# Substitutions in a minibinder against an Aha1-like domain

The target is the Activator of Hsp90 ATPase homologue 1/2-like C-terminal domain-containing protein from a Gammaproteobacteria bacterium.

Target sequence: MTTGNERDGWASFSGTGASQRRVELKRTINAPIRRVWDALTVEMPNWAGTLIEPHEGGRAAQGDADECGEGPVQDGTIKVLQPPYIFEFTWNDSLPDEGLVRYDLTELDEAHTLLTLVQYVPESQVEWAAPGLHQVVERFAIYVETGSVDSIREGRFMELHGIYRAQGLI

Starting binder sequence: MKIFSKSKKYREIREKLEKYIKENDATLEEVFKEFFKIAKEVFGSDFRGNIPVEAYSDVDELYKKIRQ

This is the structural model for those sequences.
Amino acid sequence: MTTGNERDGWASFSGTGASQRRVELKRTINAPIRRVWDALTVEMPNWAGTLIEPHEGGRAAQGDADECGEGPVQDGTIKVLQPPYIFEFTWNDSLPDEGLVRYDLTELDEAHTLLTLVQYVPESQVEWAAPGLHQVVERFAIYVETGSVDSIREGRFMELHGIYRAQGLI
Amino acid sequence: MKIFSKSKKYREIREKLEKYIKENDATLEEVFKEFFKIAKEVFGSDFRGNIPVEAYSDVDELYKKIRQ
Repeated sequence: MTTGNERDGWASFSGTGASQRRVELKRTINAPIRRVWDALTVEMPNWAGTLIEPHEGGRAAQGDADECGEGPVQDGTIKVLQPPYIFEFTWNDSLPDEGLVRYDLTELDEAHTLLTLVQYVPESQVEWAAPGLHQVVERFAIYVETGSVDSIREGRFMELHGIYRAQGLI
Repeated sequence: MKIFSKSKKYREIREKLEKYIKENDATLEEVFKEFFKIAKEVFGSDFRGNIPVEAYSDVDELYKKIRQ
């Protein structure tokens, strides 16, 4: 494996499910696997704004800290938490069982980690999943590699959408 | 229903976004930019732009419904 895998995270699609498509994005993160794991899980509030209870069955929630009677605006349940390799959770518990988000980390060497993000989406959402997942992983990589969240730009989602469309990827 | 019916905050976002779309001759790109602005206002200062894929699809559907 060459340092800094030259293929940046492009979303790709697989599976033949009539109701669900598998969207996958892989990206090399320039950090040791243990650092990437902590950023992905414990530090999720910093780059994603999501609070997590770090155990299987724990909650993943955004916007819940001071709400009374409303509950979180985005919530899920941690299904798998196997440090430093597997973090899997539901991300919209109001939709049934098929809203799983799965992160897999693979150690490439002492300074590089392969992150694989997988989500299953209905066919109608494929067009949006590619730029969405791309943006999420891009923000994560920037956070891990620089410590900054200020590099997250408004309009990035639609910029990515345009790139994916122009390249025929969606 | 979709994400825009999920919670009080999402319903507030929907209402504000509908108003914006109805009152402006906006492109879908402008609607998404406004969506993120409204989401920041409603979810608060800790919002990082991490939104379920369903939300993006719902924004597109809402835009098309209003614009016919």

Every structure and every effect described here is a computed prediction, with nothing measured in a laboratory.

## 1. What do I to L at position 3 and K to R at position 8 do?

Predicted affinity is about the same, so the starting binder remains the template, the design on which the next variant is built. Binder K8 hydrogen-bonds through its backbone to target E70, whereas R8 forms salt bridges with target D66 and E70 and rests against C68. These extra charge pairs bring no evident net gain.

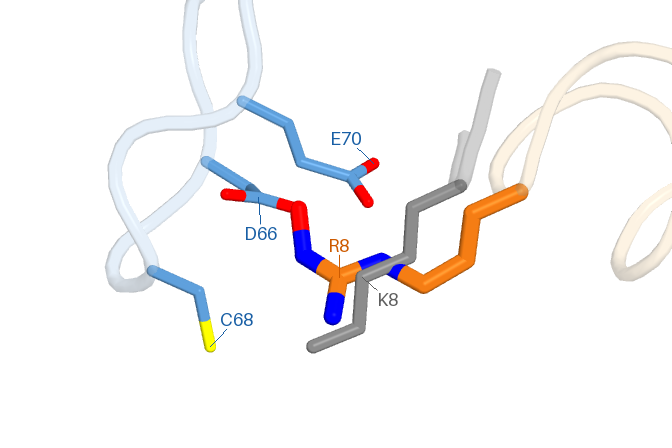
K to R at position 8, with the old side chain gray, the new one orange and target D66, C68 and E70 blue. The close-ups each come from a single predicted structure, whose polar contacts are dashed; the discussion ignores those that don't recur across predictions.

## 2. What about I to L at position 3 alone?

Again predicted affinity holds level, and the template stays. Binder I3 only grazes target N92, and L3 only grazes target V73, so neither isomer appears to contribute much.

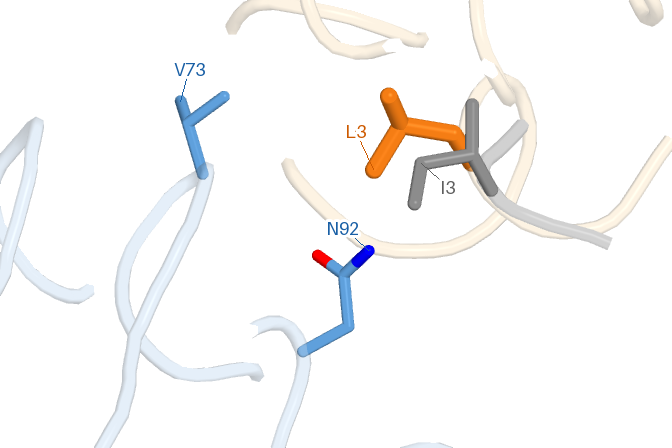
I to L at position 3, with target V73 and N92.

## 3. How do K to M at position 33 and K to L at position 40 fare?

They lower predicted affinity and are dropped. Binder M33 keeps the lysine's contact with target G155 and adds E154, while position 40 has no lasting contact in either form. Elsewhere, binder K9 leaves target V73, and binder R48 loses its hydrogen bond to the backbone of target N46. Removing two positive charges may be unhelpful against this acidic target.

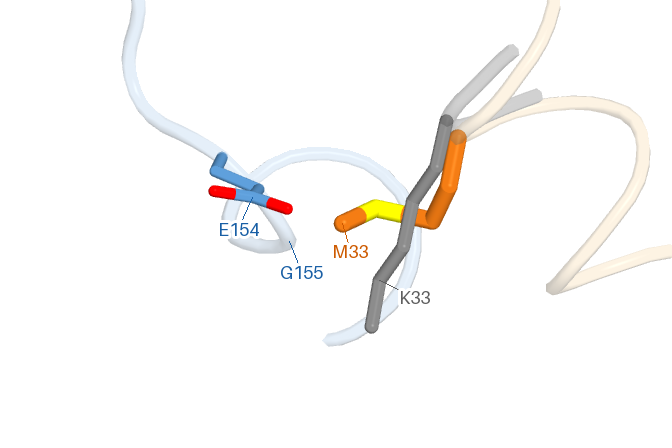
K to M at position 33, with target E154 and G155.

## 4. What follows from D to K at position 46?

Predicted affinity is higher, and this variant becomes the template. In the binder's loop, D46 brushes target G49; K46 brushes both G49 and D64, and nearby binder R48 gains packing against target R139. With such faint direct contact, a plausible explanation is that a positive charge suits the neighborhood of target D64 better than a negative one.

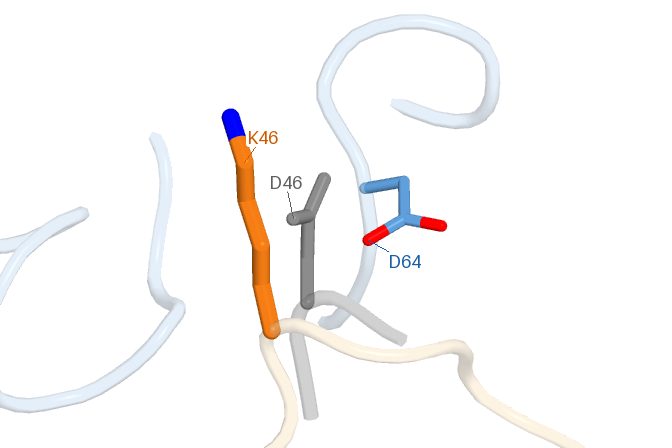
D to K at position 46, with target D64.

## 5. Does P to Q at position 52 make a difference?

The variant has lower predicted affinity, so proline stays. Binder P52 lightly touches target W91, while Q52 finds no stable partner. The binder shifts, its F32 and F36 both lose target F157, and its K9 loses target V73. Proline's rigid ring probably matters for shaping the loop just before helix 4.

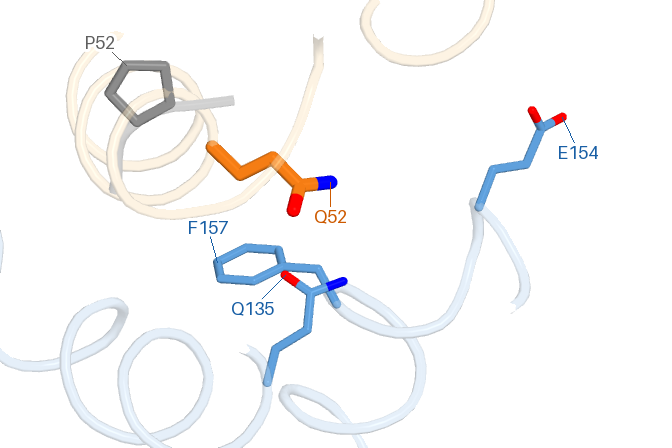
P to Q at position 52, with the old binder laid onto the new pose and target Q135, E154 and F157.

## 6. What comes of E to F at position 29 with F to W at position 36?

Predicted affinity is lower, and neither helix 3 substitution is kept. Binder F29 lies against target M158 as the glutamate does, but W36 meets target E154 in place of F157. The binder settles differently: helix 1 gains contact with target V73 and Q74, while binder R48 comes off target W47 and A48. The added bulk may disturb the fit, though the two substitutions cannot be separated here.

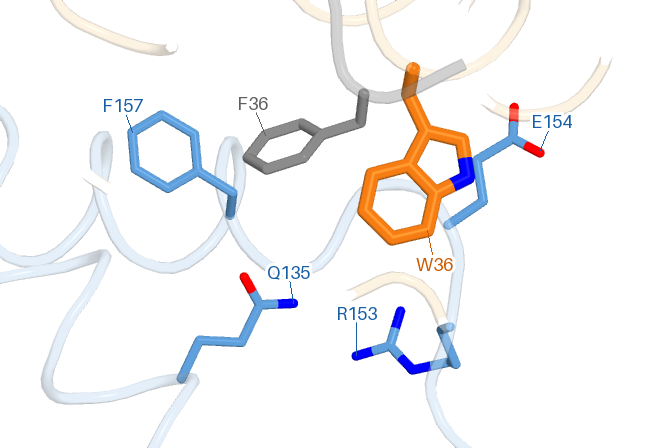
F to W at position 36, with target Q135, R153, E154 and F157.

## 7. What happens with I to F at position 51 and V to T at position 53?

Predicted affinity is much higher, and both enter the template. Binder F51 has no persistent contact, where I51 skims target Q62. Binder T53 sits against target Q125, W128 and A129 just as valine does, offering a similar shape with a hydroxyl group.

The binder also moves. Its R11 gains a salt bridge with target E70, its L28 reaches target M158 and its F36 reaches target E154, while its K9, R48 and N50 give up some packing. The new seating may explain the gain, but neither substitution can be credited alone.

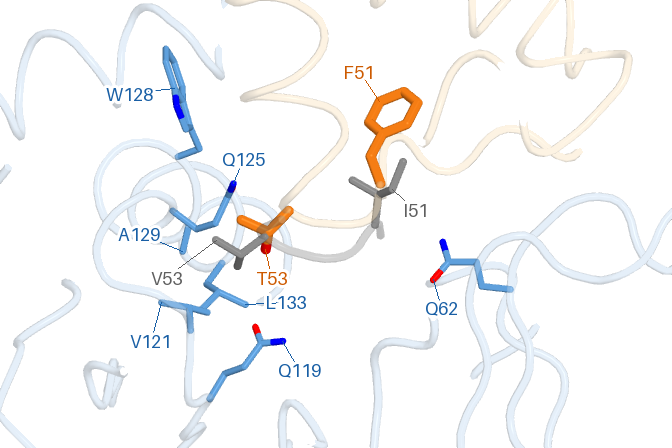
V to T at position 53 and I to F at position 51, with target residues including Q62, Q125, W128 and A129.

## 8. Does K to M at position 2 matter?

It leaves predicted affinity essentially unchanged and is not adopted. Neither side chain, at the start of helix 1, makes steady contact with the target.

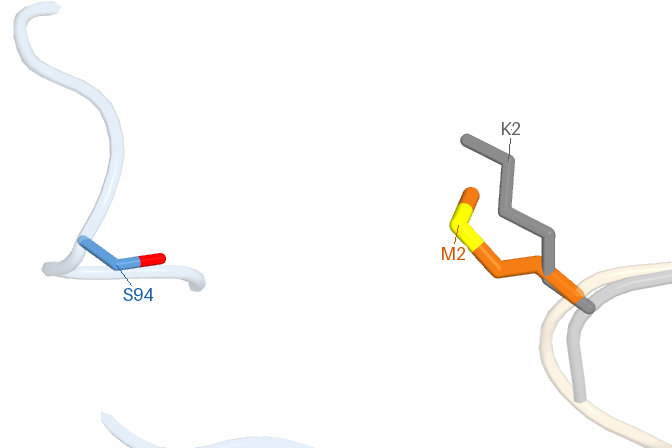
K to M at position 2, with target S94.

## 9. How does I to L at position 3 combine with K to R at position 9?

The pair gives lower predicted affinity and is set aside. Binder L3 packs against target V73, which I3 only skims, and binder R9 turns the lysine's packing against target D64 into a salt bridge. Binder N50 also gains a hydrogen bond to the backbone of target W47. These contacts look favorable and do not explain the decline.

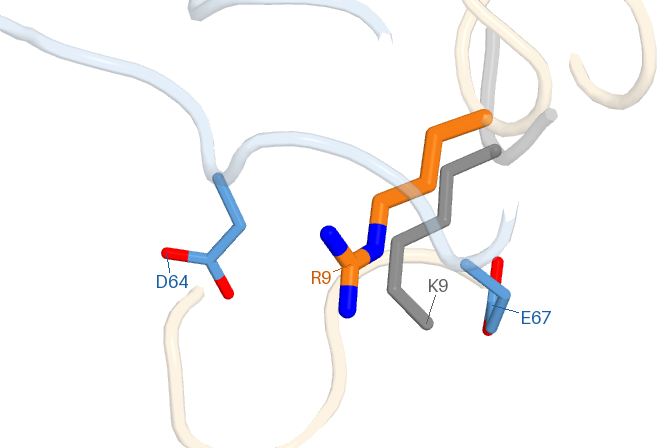
K to R at position 9, with target D64 and E67.

## 10. What is the effect of E to H at position 29 and D to W at position 60?

Predicted affinity is far lower, so the template stands. Binder position 29 still touches target M158, and position 60 still touches target W128. Despite new contacts elsewhere, binder G49 loses its backbone hydrogen bond to target R139, and binder F36 and Y56 lose target E154 and G132, respectively. Replacing two acidic side chains with rings may unsettle the surrounding interface.

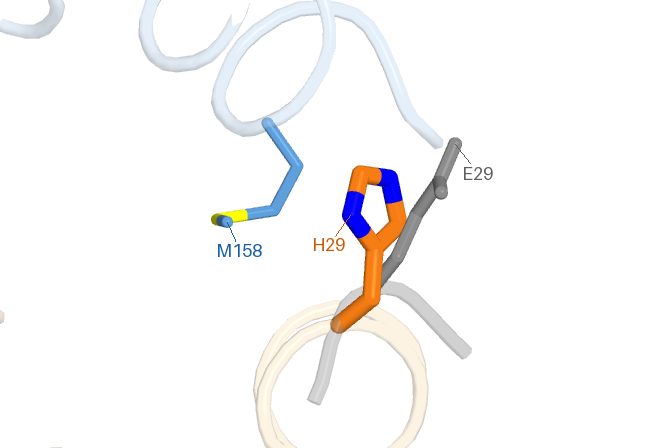
E to H at position 29, with target M158.

## 11. Where do K to M at position 8 and R to V at position 48 lead?

They lead to much lower predicted affinity, and both are discarded. Binder M8 preserves the backbone hydrogen bond to target E70. Binder R48 hydrogen-bonds to the backbone of target N46 and lies along W47, A48 and V149, whereas V48 touches only target R139, and the binder shifts. Valine lacks arginine's reach and side-chain hydrogen-bond donors, making it the likelier cause.

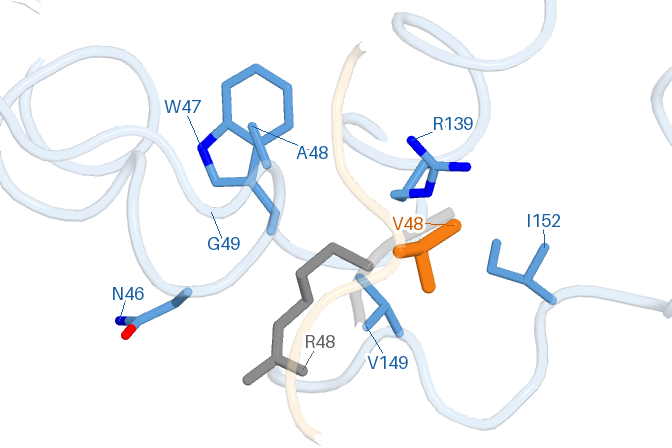
R to V at position 48, with target residues including N46, W47, A48, R139 and V149.

## 12. What do K to E at position 6 and K to D at position 46 do?

Predicted affinity comes out lower, and both lysines stay. Binder K6 has only glancing contacts, E6 retains one with target E70, and position 46 has no steady partner either way. Binder Y10, F36 and Y56 each lose a contact. Repulsion from the acidic target is a reasonable inference, consistent with variant 4.

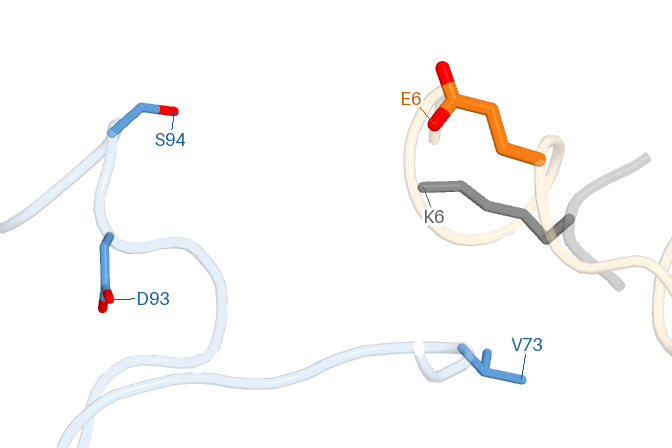
K to E at position 6, with target V73, D93 and S94.

## 13. How does F to W at position 36 fare alone?

There is no clear change in predicted affinity, and the template keeps F36. Binder W36 retains target E154 but trades F157 for R153, with contacts both gained and lost elsewhere. Either ring seems acceptable here. This casts suspicion on binder F29 in variant 6, although that variant uses an earlier template.

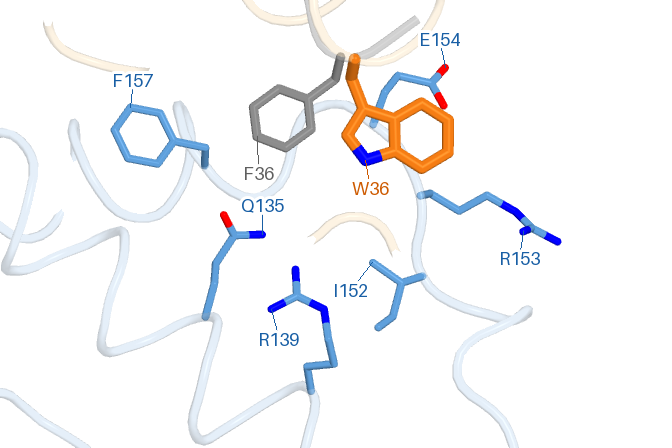
F to W at position 36, with target residues including R153, E154 and F157.

## 14. What about S to T at position 7 with R to F at position 48?

Much lower predicted affinity rules this pair out. Binder position 7 makes only light contacts in either form. Binder F48 covers target N46 through G49 and hydrogen-bonds through its backbone to target R139, but lacks arginine's bond to the N46 backbone and its contact with V149. Helix 3 also loses contacts with target E154 and M158. Together with variant 11, this suggests that hydrophobic packing cannot replace the arginine.

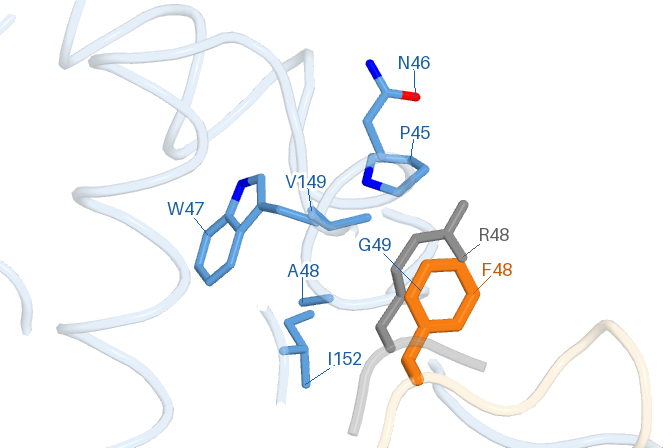
R to F at position 48, with target residues including N46, W47, A48, G49 and V149.

## 15. What does K to R at position 9 do by itself?

Predicted affinity stays about level, and K9 is retained. Binder R9 again forms a salt bridge with target D64, where lysine simply packs. Each substitution in variant 9 is therefore neutral alone, so that decline may reflect their combination, or a cost of L3 that the starting template does not reveal.

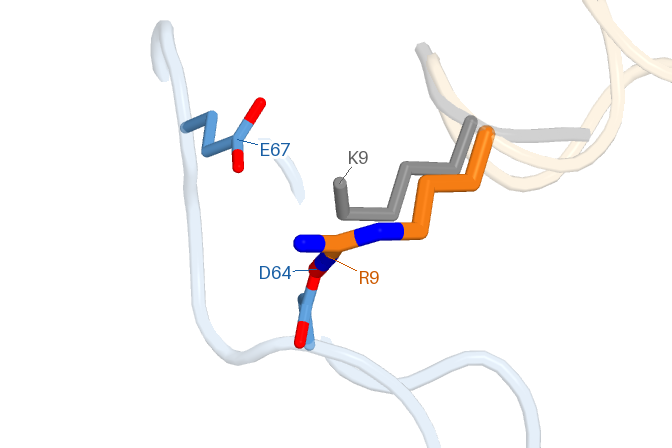
K to R at position 9, with target D64 and E67.

## 16. What results from F to N at position 47 and G to Q at position 49?

Predicted affinity is far lower, and the template is unchanged. Binder F47 rests on target I152, a hydrophobic contact that N47 does not maintain. Binder G49 makes a backbone hydrogen bond to target R139, which Q49 scarcely reaches, and helix 3 loses contacts too. The loop may need the aromatic ring, glycine's backbone freedom or both.

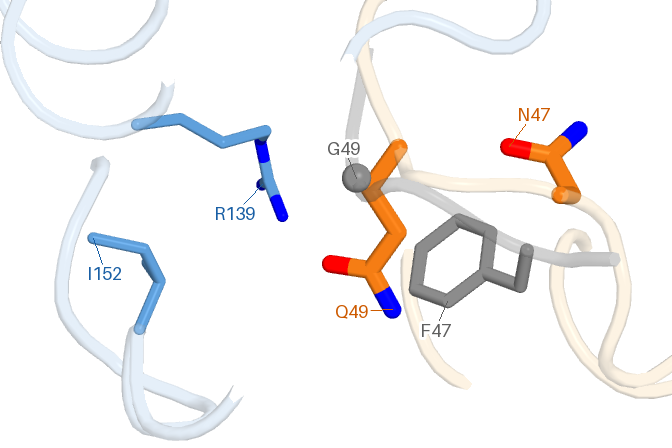
G to Q at position 49 and F to N at position 47, with target R139 and I152.

## Which design comes out best?

Variant 7 does, with much higher predicted affinity than the starting binder and a confidently modelled interface. It carries D to K at position 46, I to F at position 51 and V to T at position 53.

Final binder sequence: MKIFSKSKKYREIREKLEKYIKENDATLEEVFKEFFKIAKEVFGSKFRGNFPTEAYSDVDELYKKIRQ

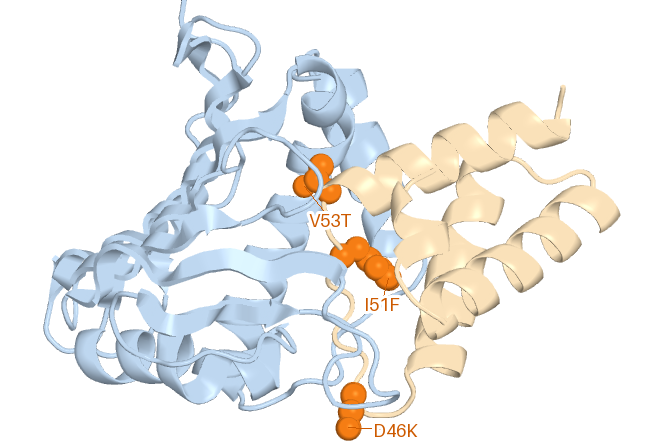
The whole final complex, with the target pale blue, the binder pale orange and the side chains that differ from the start as orange spheres.

## What does this target want from a binder?

The predictions favor a binder loop with aromatic F47 against target I152, a long, hydrogen-bonding R48 reaching the backbone of target N46, and G49 offering its backbone to target R139. They also favor K46 over aspartate, a rigid P52, and F51 together with T53. Of these preferences, only those at positions 46 and 52 rest on single substitutions.

On the helices, binder L28, F32, F36 and Y56 supply hydrophobic side chains to cover target W128, F157 and M158, with tryptophan tolerated at position 36. Binder K9 and R11 bring positive charge to target D64 and E70.

The predictions argue against making the binder's lysines at positions 6 and 46 acidic, placing rings at positions 29 and 60 together, or replacing R48 with a hydrophobic residue. Added salt bridges from binder positions 8 and 9 bring no clear gain in predicted affinity, so a new contact is best judged by how the whole interface responds.